# Designing a minibinder for a Sphingomonas surface-adhesin E family protein

The target is a surface-adhesin E family protein from Sphingomonas.

Target sequence: MLSYFAAIALSLTNAAAADSDWYYVDADSKGSNITFIDKGSIRTNAGGFTEAAMFSVLAQDEEGVSAYRFIVEFDCPANRSHLMTGEMFDSALKSDGPSDMGVEWEGTDPGTQGETILKFVCSKGASAPDSKSLGAAFPLAKGRAILAERAAKKGS

Starting binder sequence: LKIYRMKKFLEEELGFEIDFTGVFIELIKEFKKIKYEDLTPEQKEAYKDILEYAKDNPEVLEELKK

Co-folded model of the target and the binder:
């Protein structure tokens, strides 16, 4: 009986995120956030840049925000990125829709999550061969579970 | 404040080098309509960031002076 409720819930979330394939990429060392890339979204766009969707999950809600989704494009040879759209999600994955983040291209600082994300997208995941598919659903619950597990290890 | 909040997350937490010029110019235009003491704590935080950014960014400094 209980298992069919889980299957129904998974079917609903899977339909909303069809063709997505989320992979863990990096997390803040203080355990405040964790970032995933939709490997199924990685493509060369019309401008010749490598485009991907990323999903950053917060350990704690901040003014009603539980996660961000960004569409980002990378100039991989130049190590530069352009944040195309940004979107805020609450804990129920409700969103007001994406916002245009502007036209500016940015560098990435060495040793940051941004550099790790760029390397993952530009290598189509080869930079993190141990990362595994998390499936098509937005990994809000999974991201929070990973952050909570890491916090519990520090406190034990 | 939505775009500012997202850009701030990208810079502070993820380490992207973010260009705040456009969003700060828009925020300045909005903040001029409000007394400083009536700004929310988040708006006051953004205003502090704007002042620091303007020191090296004359486009933003010019908007503050209007």
């Amino acid at each position: 009986m209980l298992s069919y409720f889980a299957a129904i819930a998974l079917s609903l979330t899977n339909a909303a995120a069809a063709d997505s394939d989320w992979y863990y990429v990096d997390a803040d060392s203080k355990g405040s956030n964790i970032t995933f890339i939709d490997k199924g979204s990685i493509r060369t766009n019309a401008g010749g840049f490598t485009e991907a969707a990323m999903f950053s999950v917060l350990a704690q809600d901040e003014e009603g925000v539980s996660a961000y989704r960004f569409i980002v494009e990378f100039d991989c040879p130049a190590n530069r990125s352009h944040l195309m759209t940004g979107e805020m999600f609450d804990s129920a994955l409700k969103s007001d829709g994406p916002s245009d983040m502007g036209v500016e291209w940015e560098g990435t600082d060495p040793g940051t999550q941004g550099e790790t994300i760029l390397k993952f997208v530009c290598s189509k995941g080869a930079s993190a061969p141990d990362s595994k598919s998390l499936g098509a659903a937005f990994p809000l619950a999974k991201g929070r579970a990973i952050l909570a597990e890491r916090a519990a290890k520090k406190g034990s | 404040l939505k775009i500012y909040r997202m850009k701030k997350f990208l810079e502070e937490e993820l380490g992207f080098e973010i260009d705040f010029t456009g969003v700060f110019i828009e925020l300045i235009k909005e903040f001029k309509k409000i007394k400083y003491e009536d700004l929310t704590p988040e708006q006051k935080e953004a205003y502090k960031d704007i002042l620091e950014y303007a020191k090296d960014n004359p486009e933003v400094l010019e908007e503050l002076k209007k």

Every structure and binding outcome here is a computed prediction, with no experimental measurement behind it.

## 1. F9→W and G15→Y

This double mutant is predicted to be neutral, so the starting design remains the parent sequence. In the binder's first helix, W9 lies against target N33, S56, L58, Y68 and F70, just as F9 does, suggesting room for a larger aromatic ring. In the following loop, Y15 trades glycine's backbone hydrogen bond to target D109 for contact with T112.

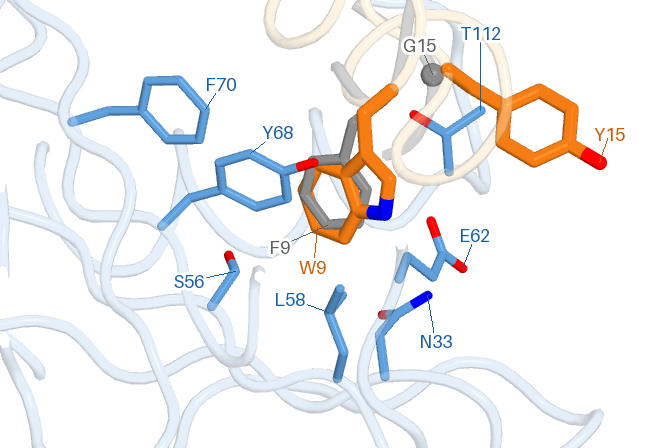
F9→W and G15→Y near target Y68, F70 and T112, with old side chains gray, new ones orange and target residues blue. Here and below, any dashes link polar atoms that lie close in one sampled model; the text counts only contacts that most of the models share.

## 2. I3→G and L10→K

Together these substitutions are expected to hurt badly, and both are dropped. The mutant cannot be placed reliably on the target. In the parent sequence, I3 touches target S99 and L10 rests on F70 and L83. Glycine may loosen the first helix, while lysine brings a charge to a hydrophobic patch; either could be responsible.

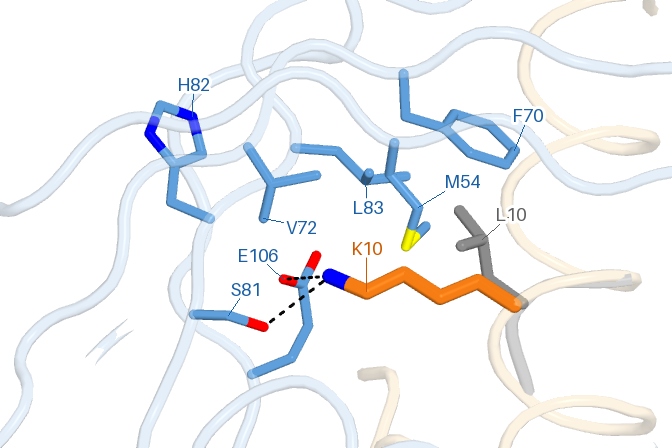
L10→K with target residues including M54, F70 and L83.

## 3. E11→K and D19→N

The mutant is predicted to bind more tightly and becomes the parent sequence. Binder position 11, in the first helix, makes no lasting target contact with either side chain. In the loop, N19 keeps aspartate's contact with target E104 without placing a negative charge beside it. Nearby, binder F16 gains contact with target M54, F74 and L83, although the backbone hydrogen bonds from binder G15 and E17 disappear. Reduced repulsion is a plausible explanation, but both substitutions make the binder less negative and neither is tested alone.

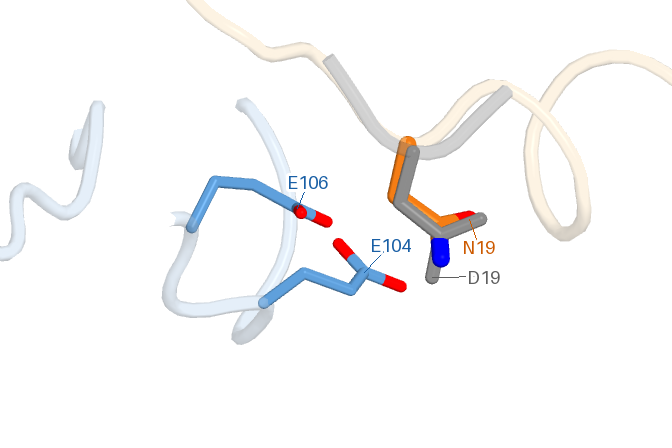
D19→N beside target E104 and E106.

## 4. K7→F and E42→V

This pair is predicted to leave binding about the same and is not kept. Binder F7 rests on target M101, as the lysine does. In the third helix, V42 touches target E63 and removes the like-charge pairing made by E42. Both changes look chemically reasonable, yet together they bring no clear gain.

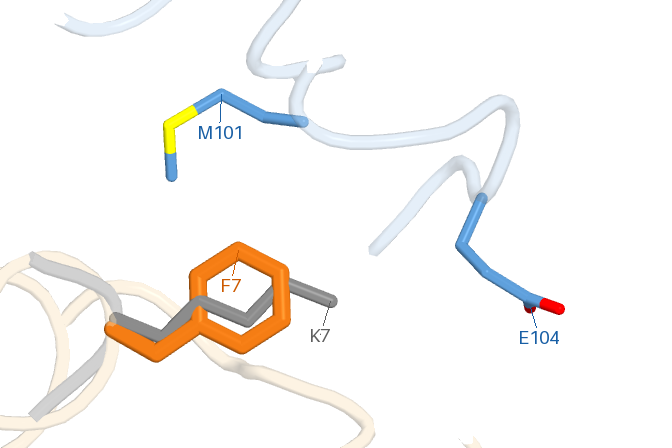
K7→F beside target M101 and E104.

## 5. E13→D

Shortening this acidic side chain in the first helix is predicted to be neutral, and the parent sequence stands. Binder D13 loses glutamate's hydrogen bond to target N33 and a backbone hydrogen bond to Q113, while staying near the negative D28. Those bonds apparently contribute little overall.

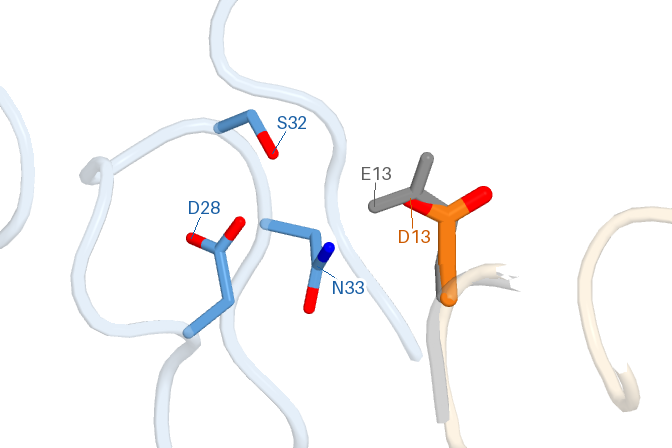
E13→D among target D28, S32 and N33.

## 6. F16→S and N19→Y

These loop substitutions are predicted to weaken binding and are discarded. Binder F16 nestles among target M54, F74, S81, L83, G114 and I117, whereas the small, polar S16 holds no consistent contact. Y19 still touches target E104. Emptying a largely hydrophobic site seems the likelier cause, though the tyrosine may share the blame.

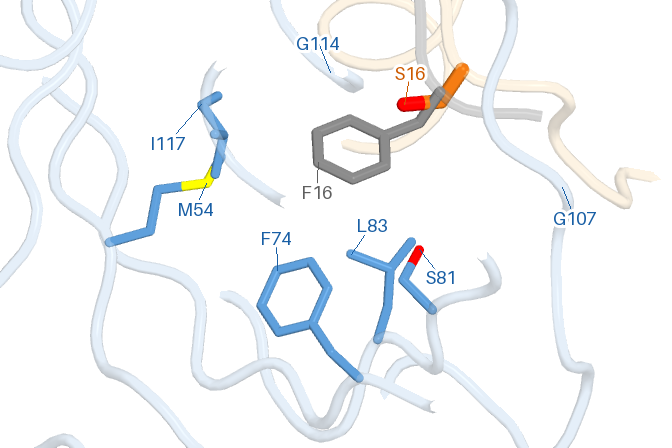
F16→S with target residues including M54, F74, L83 and I117.

## 7. F9→L

This mutant is predicted to bind much more weakly, so F9 stays. Binder L9 still reaches target Y68 and F70 but loses N33, S56 and L58. Hydrophobicity alone appears insufficient: a broad, flat ring probably covers these target strands in a way that leucine cannot.

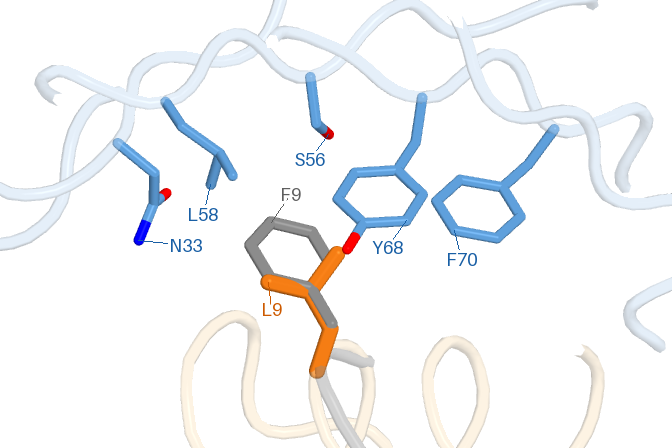
F9→L against target N33, S56, L58, Y68 and F70.

## 8. E13→K and E42→K

Reversing both charges is expected neither to help nor to hurt, and the parent sequence is unchanged. Binder K13 removes the like-charge pairing with target D28, but gives up glutamate's hydrogen bonds and only grazes S32, N33 and Q113. Binder K42 forms a salt bridge with target E63. Gains and losses may cancel, or these charges may simply matter little.

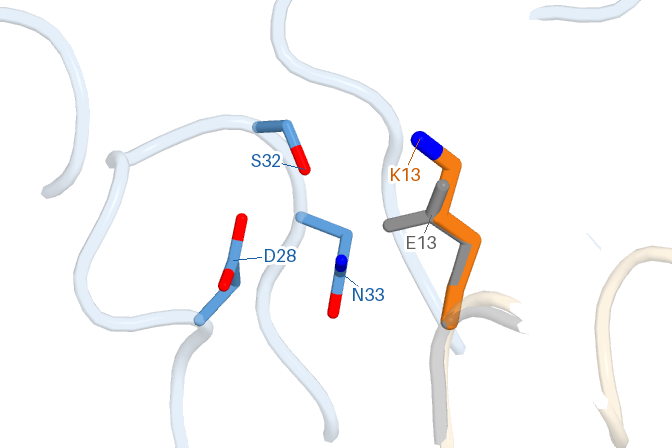
E13→K among target D28, S32 and N33.

## 9. F9→I

Isoleucine here is predicted to be strongly deleterious and is not adopted. Of the target residues beneath the binder's F9 ring, I9 retains only Y68. Binder F16 also loses target M54 and F74, hinting that a poor fit in the helix disturbs the loop. As with leucine, a branched aliphatic side chain seems unable to replace the ring.

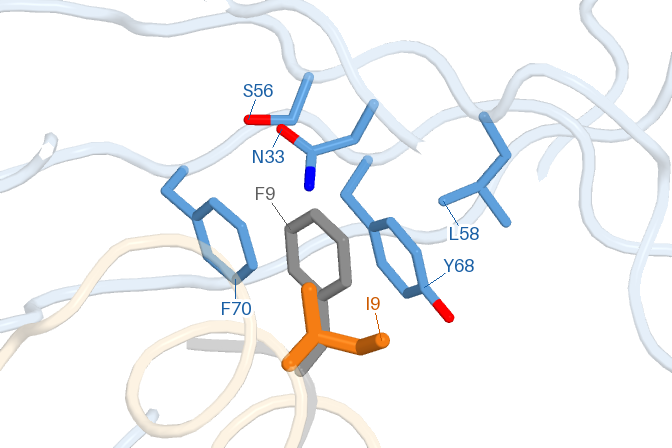
F9→I against target N33, S56, L58, Y68 and F70.

## 10. E17→V

This substitution is predicted to strengthen binding and joins the parent sequence. In the binder's loop, E17 touches target E106, G107 and D109, putting its negative charge close to both acids. V17 keeps the contacts with E106 and G107 and carries no charge. Since this is the only substitution, the gain belongs to it, probably through relief of repulsion. It comes even though binder F16 loses contact with target F74 and S81.

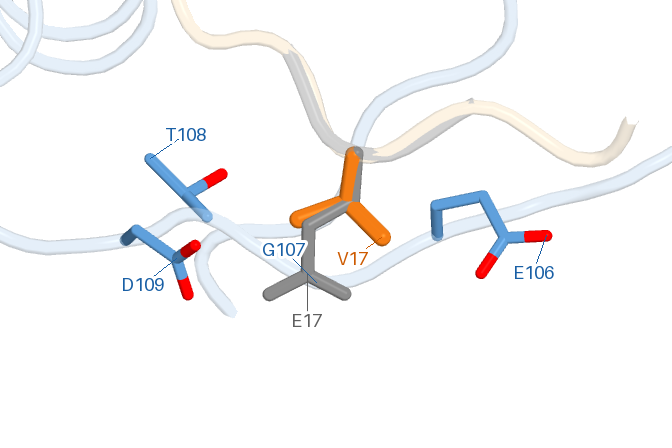
E17→V beside target E106, G107, T108 and D109.

## 11. L1→M and E42→L

The pair is expected to help, and this mutant becomes the parent sequence. Neither binder position, at the N-terminus or in the third helix, holds a stable target contact before or after. Elsewhere, binder I3 shifts from target S99 to M101, R5 gains a hydrogen bond to the backbone of E62, and E13 gains one to S32. The effect may be indirect; the contacts do not explain how either substitution produces it.

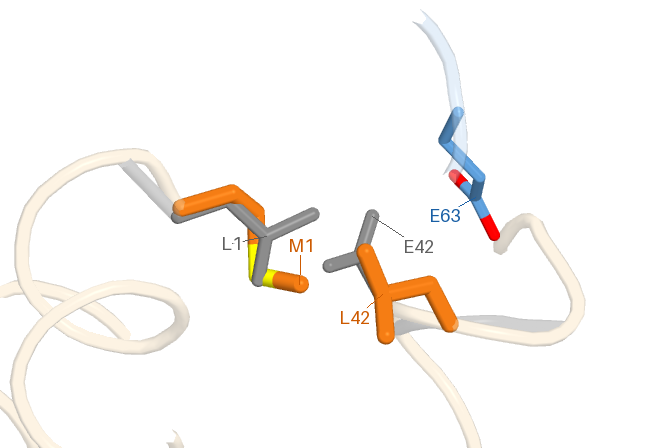
E42→L and L1→M, shown with target E63.

## 12. L14→I and F16→I

Weaker binding is predicted for this mutant, and it is set aside. At the end of the binder's first helix, I14 still touches target Q113 and adds M54, but keeps its backbone hydrogen bond only to G114, losing the one to Q113. Binder I16 leaves the site formed by target M54, L83, G114 and I117 and touches E106 instead. This fits a preference for phenylalanine at 16, although the two effects cannot be separated.

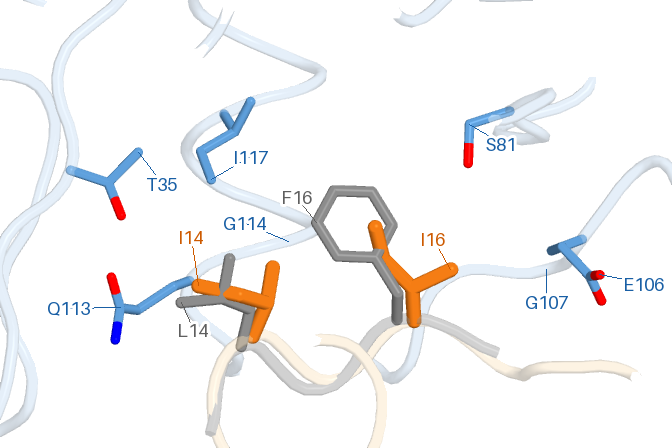
L14→I and F16→I with target residues including E106, Q113, G114 and I117.

## 13. F9→M and E13→D

These substitutions are predicted to weaken binding sharply, so neither is carried forward. Like leucine, binder M9 reaches only target Y68 and F70. Binder D13 loses the hydrogen bonds to target S32 and N33, moves clear of D28 and makes a backbone hydrogen bond to Q113. Because E13→D alone is predicted to be neutral in an earlier parent sequence, loss of the ring is the likelier cause.

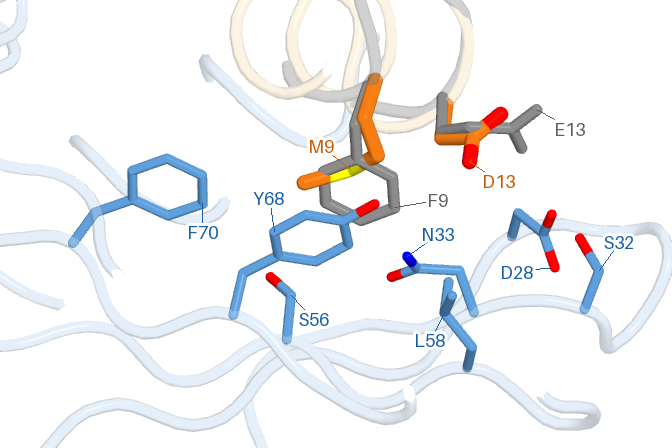
F9→M and E13→D with target residues including D28, N33, Y68 and F70.

## 14. K2→Y and N19→Y

This combination is expected to hurt, and the parent sequence is retained. At the start of the binder's first helix, Y2 keeps contact with target M88 but exchanges lysine's hydrogen bonds to S99 and the G97 backbone for one to D96. Binder Y19 stays against target E104, while neighboring I18 loses target L83. Lysine may suit that target loop better, but N19→Y also appears in mutant 6 and could contribute to both predicted losses.

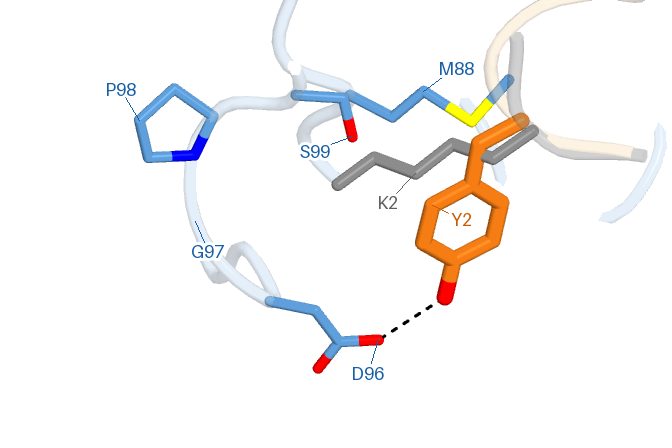
K2→Y beside target M88, D96, G97, P98 and S99.

## 15. L14→S

The serine mutant is predicted to bind far more weakly and is not kept. Binder S14 still touches and hydrogen bonds to target Q113, but leucine's backbone-to-backbone bonds with Q113 and G114 are gone. Binder K7 also loses target M101, and I18 loses L83. Leucine's bulk and shape may seat this helix end so that its backbone can meet the target's.

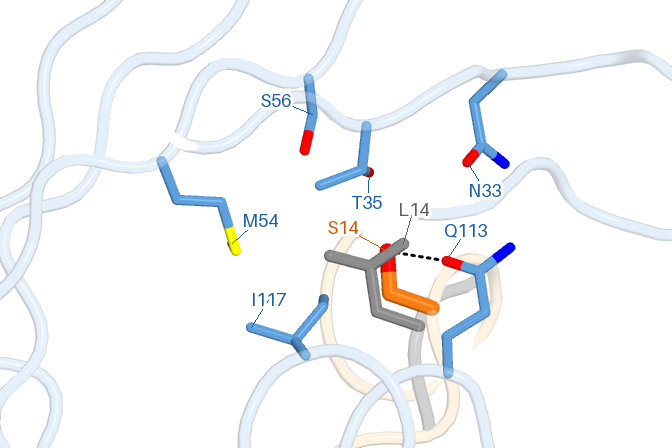
L14→S with target residues including M54, Q113 and I117.

## 16. F9→S

This substitution is predicted to be severely deleterious and is discarded. No dependable bound arrangement emerges, so there are no new contacts to read. Serine is presumably too small and polar to cover the target surface at N33, S56, L58, Y68 and F70.

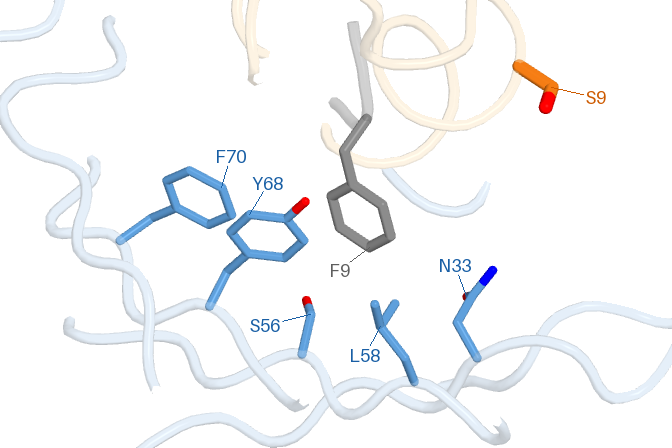
F9→S laid onto the parent sequence's pose, with target N33, S56, L58, Y68 and F70.

## What the predictions favor

The best design is mutant 11, which carries L1→M, E11→K, E17→V, D19→N and E42→L. It is predicted to bind much more tightly than the starting design, and its interface is modelled with confidence.

Final binder sequence: MKIYRMKKFLKEELGFVINFTGVFIELIKEFKKIKYEDLTPLQKEAYKDILEYAKDNPEVLEELKK

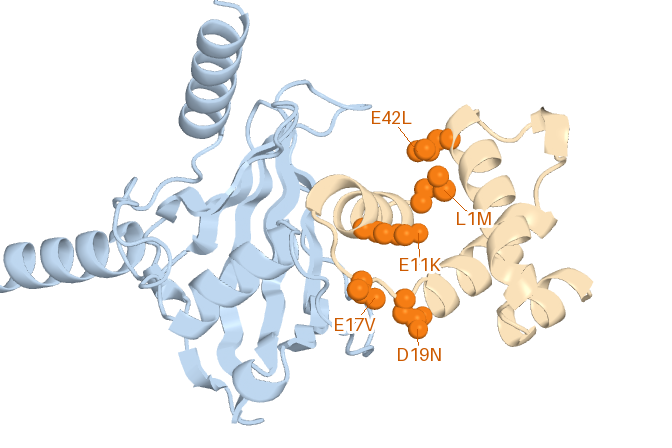
The final complex, with the target pale blue, the binder pale orange and side chains that differ from the start as orange spheres.

The predictions favor a first helix that lays hydrophobic side chains across the target's strands. The clearest requirement is an aromatic ring at binder position 9: phenylalanine serves, and tryptophan appears tolerated alongside G15→Y. Leucine at 14 also matters, probably by positioning the backbone against target Q113 and G114. With evidence only from double mutants, the predictions support keeping binder F16 against target M54, L83 and I117, L10 against F70 and L83, and K2 and I3 at the start of the helix. Binder M6 spans target Y68, F70, M88 and M101, but is never varied.

Opposite target E104, E106 and D109, the predictions favor a binder loop with modest, uncharged side chains: valine at 17 and, less certainly, asparagine at 19. Charge complementarity is not rewarded everywhere, since lysines at binder positions 13 and 42 together bring no predicted gain. The things to avoid are nonaromatic residues at 9, serine at 14 and acids in the loop facing the target's acidic stretch, and probably also a smaller side chain at 16 or a charge at 10.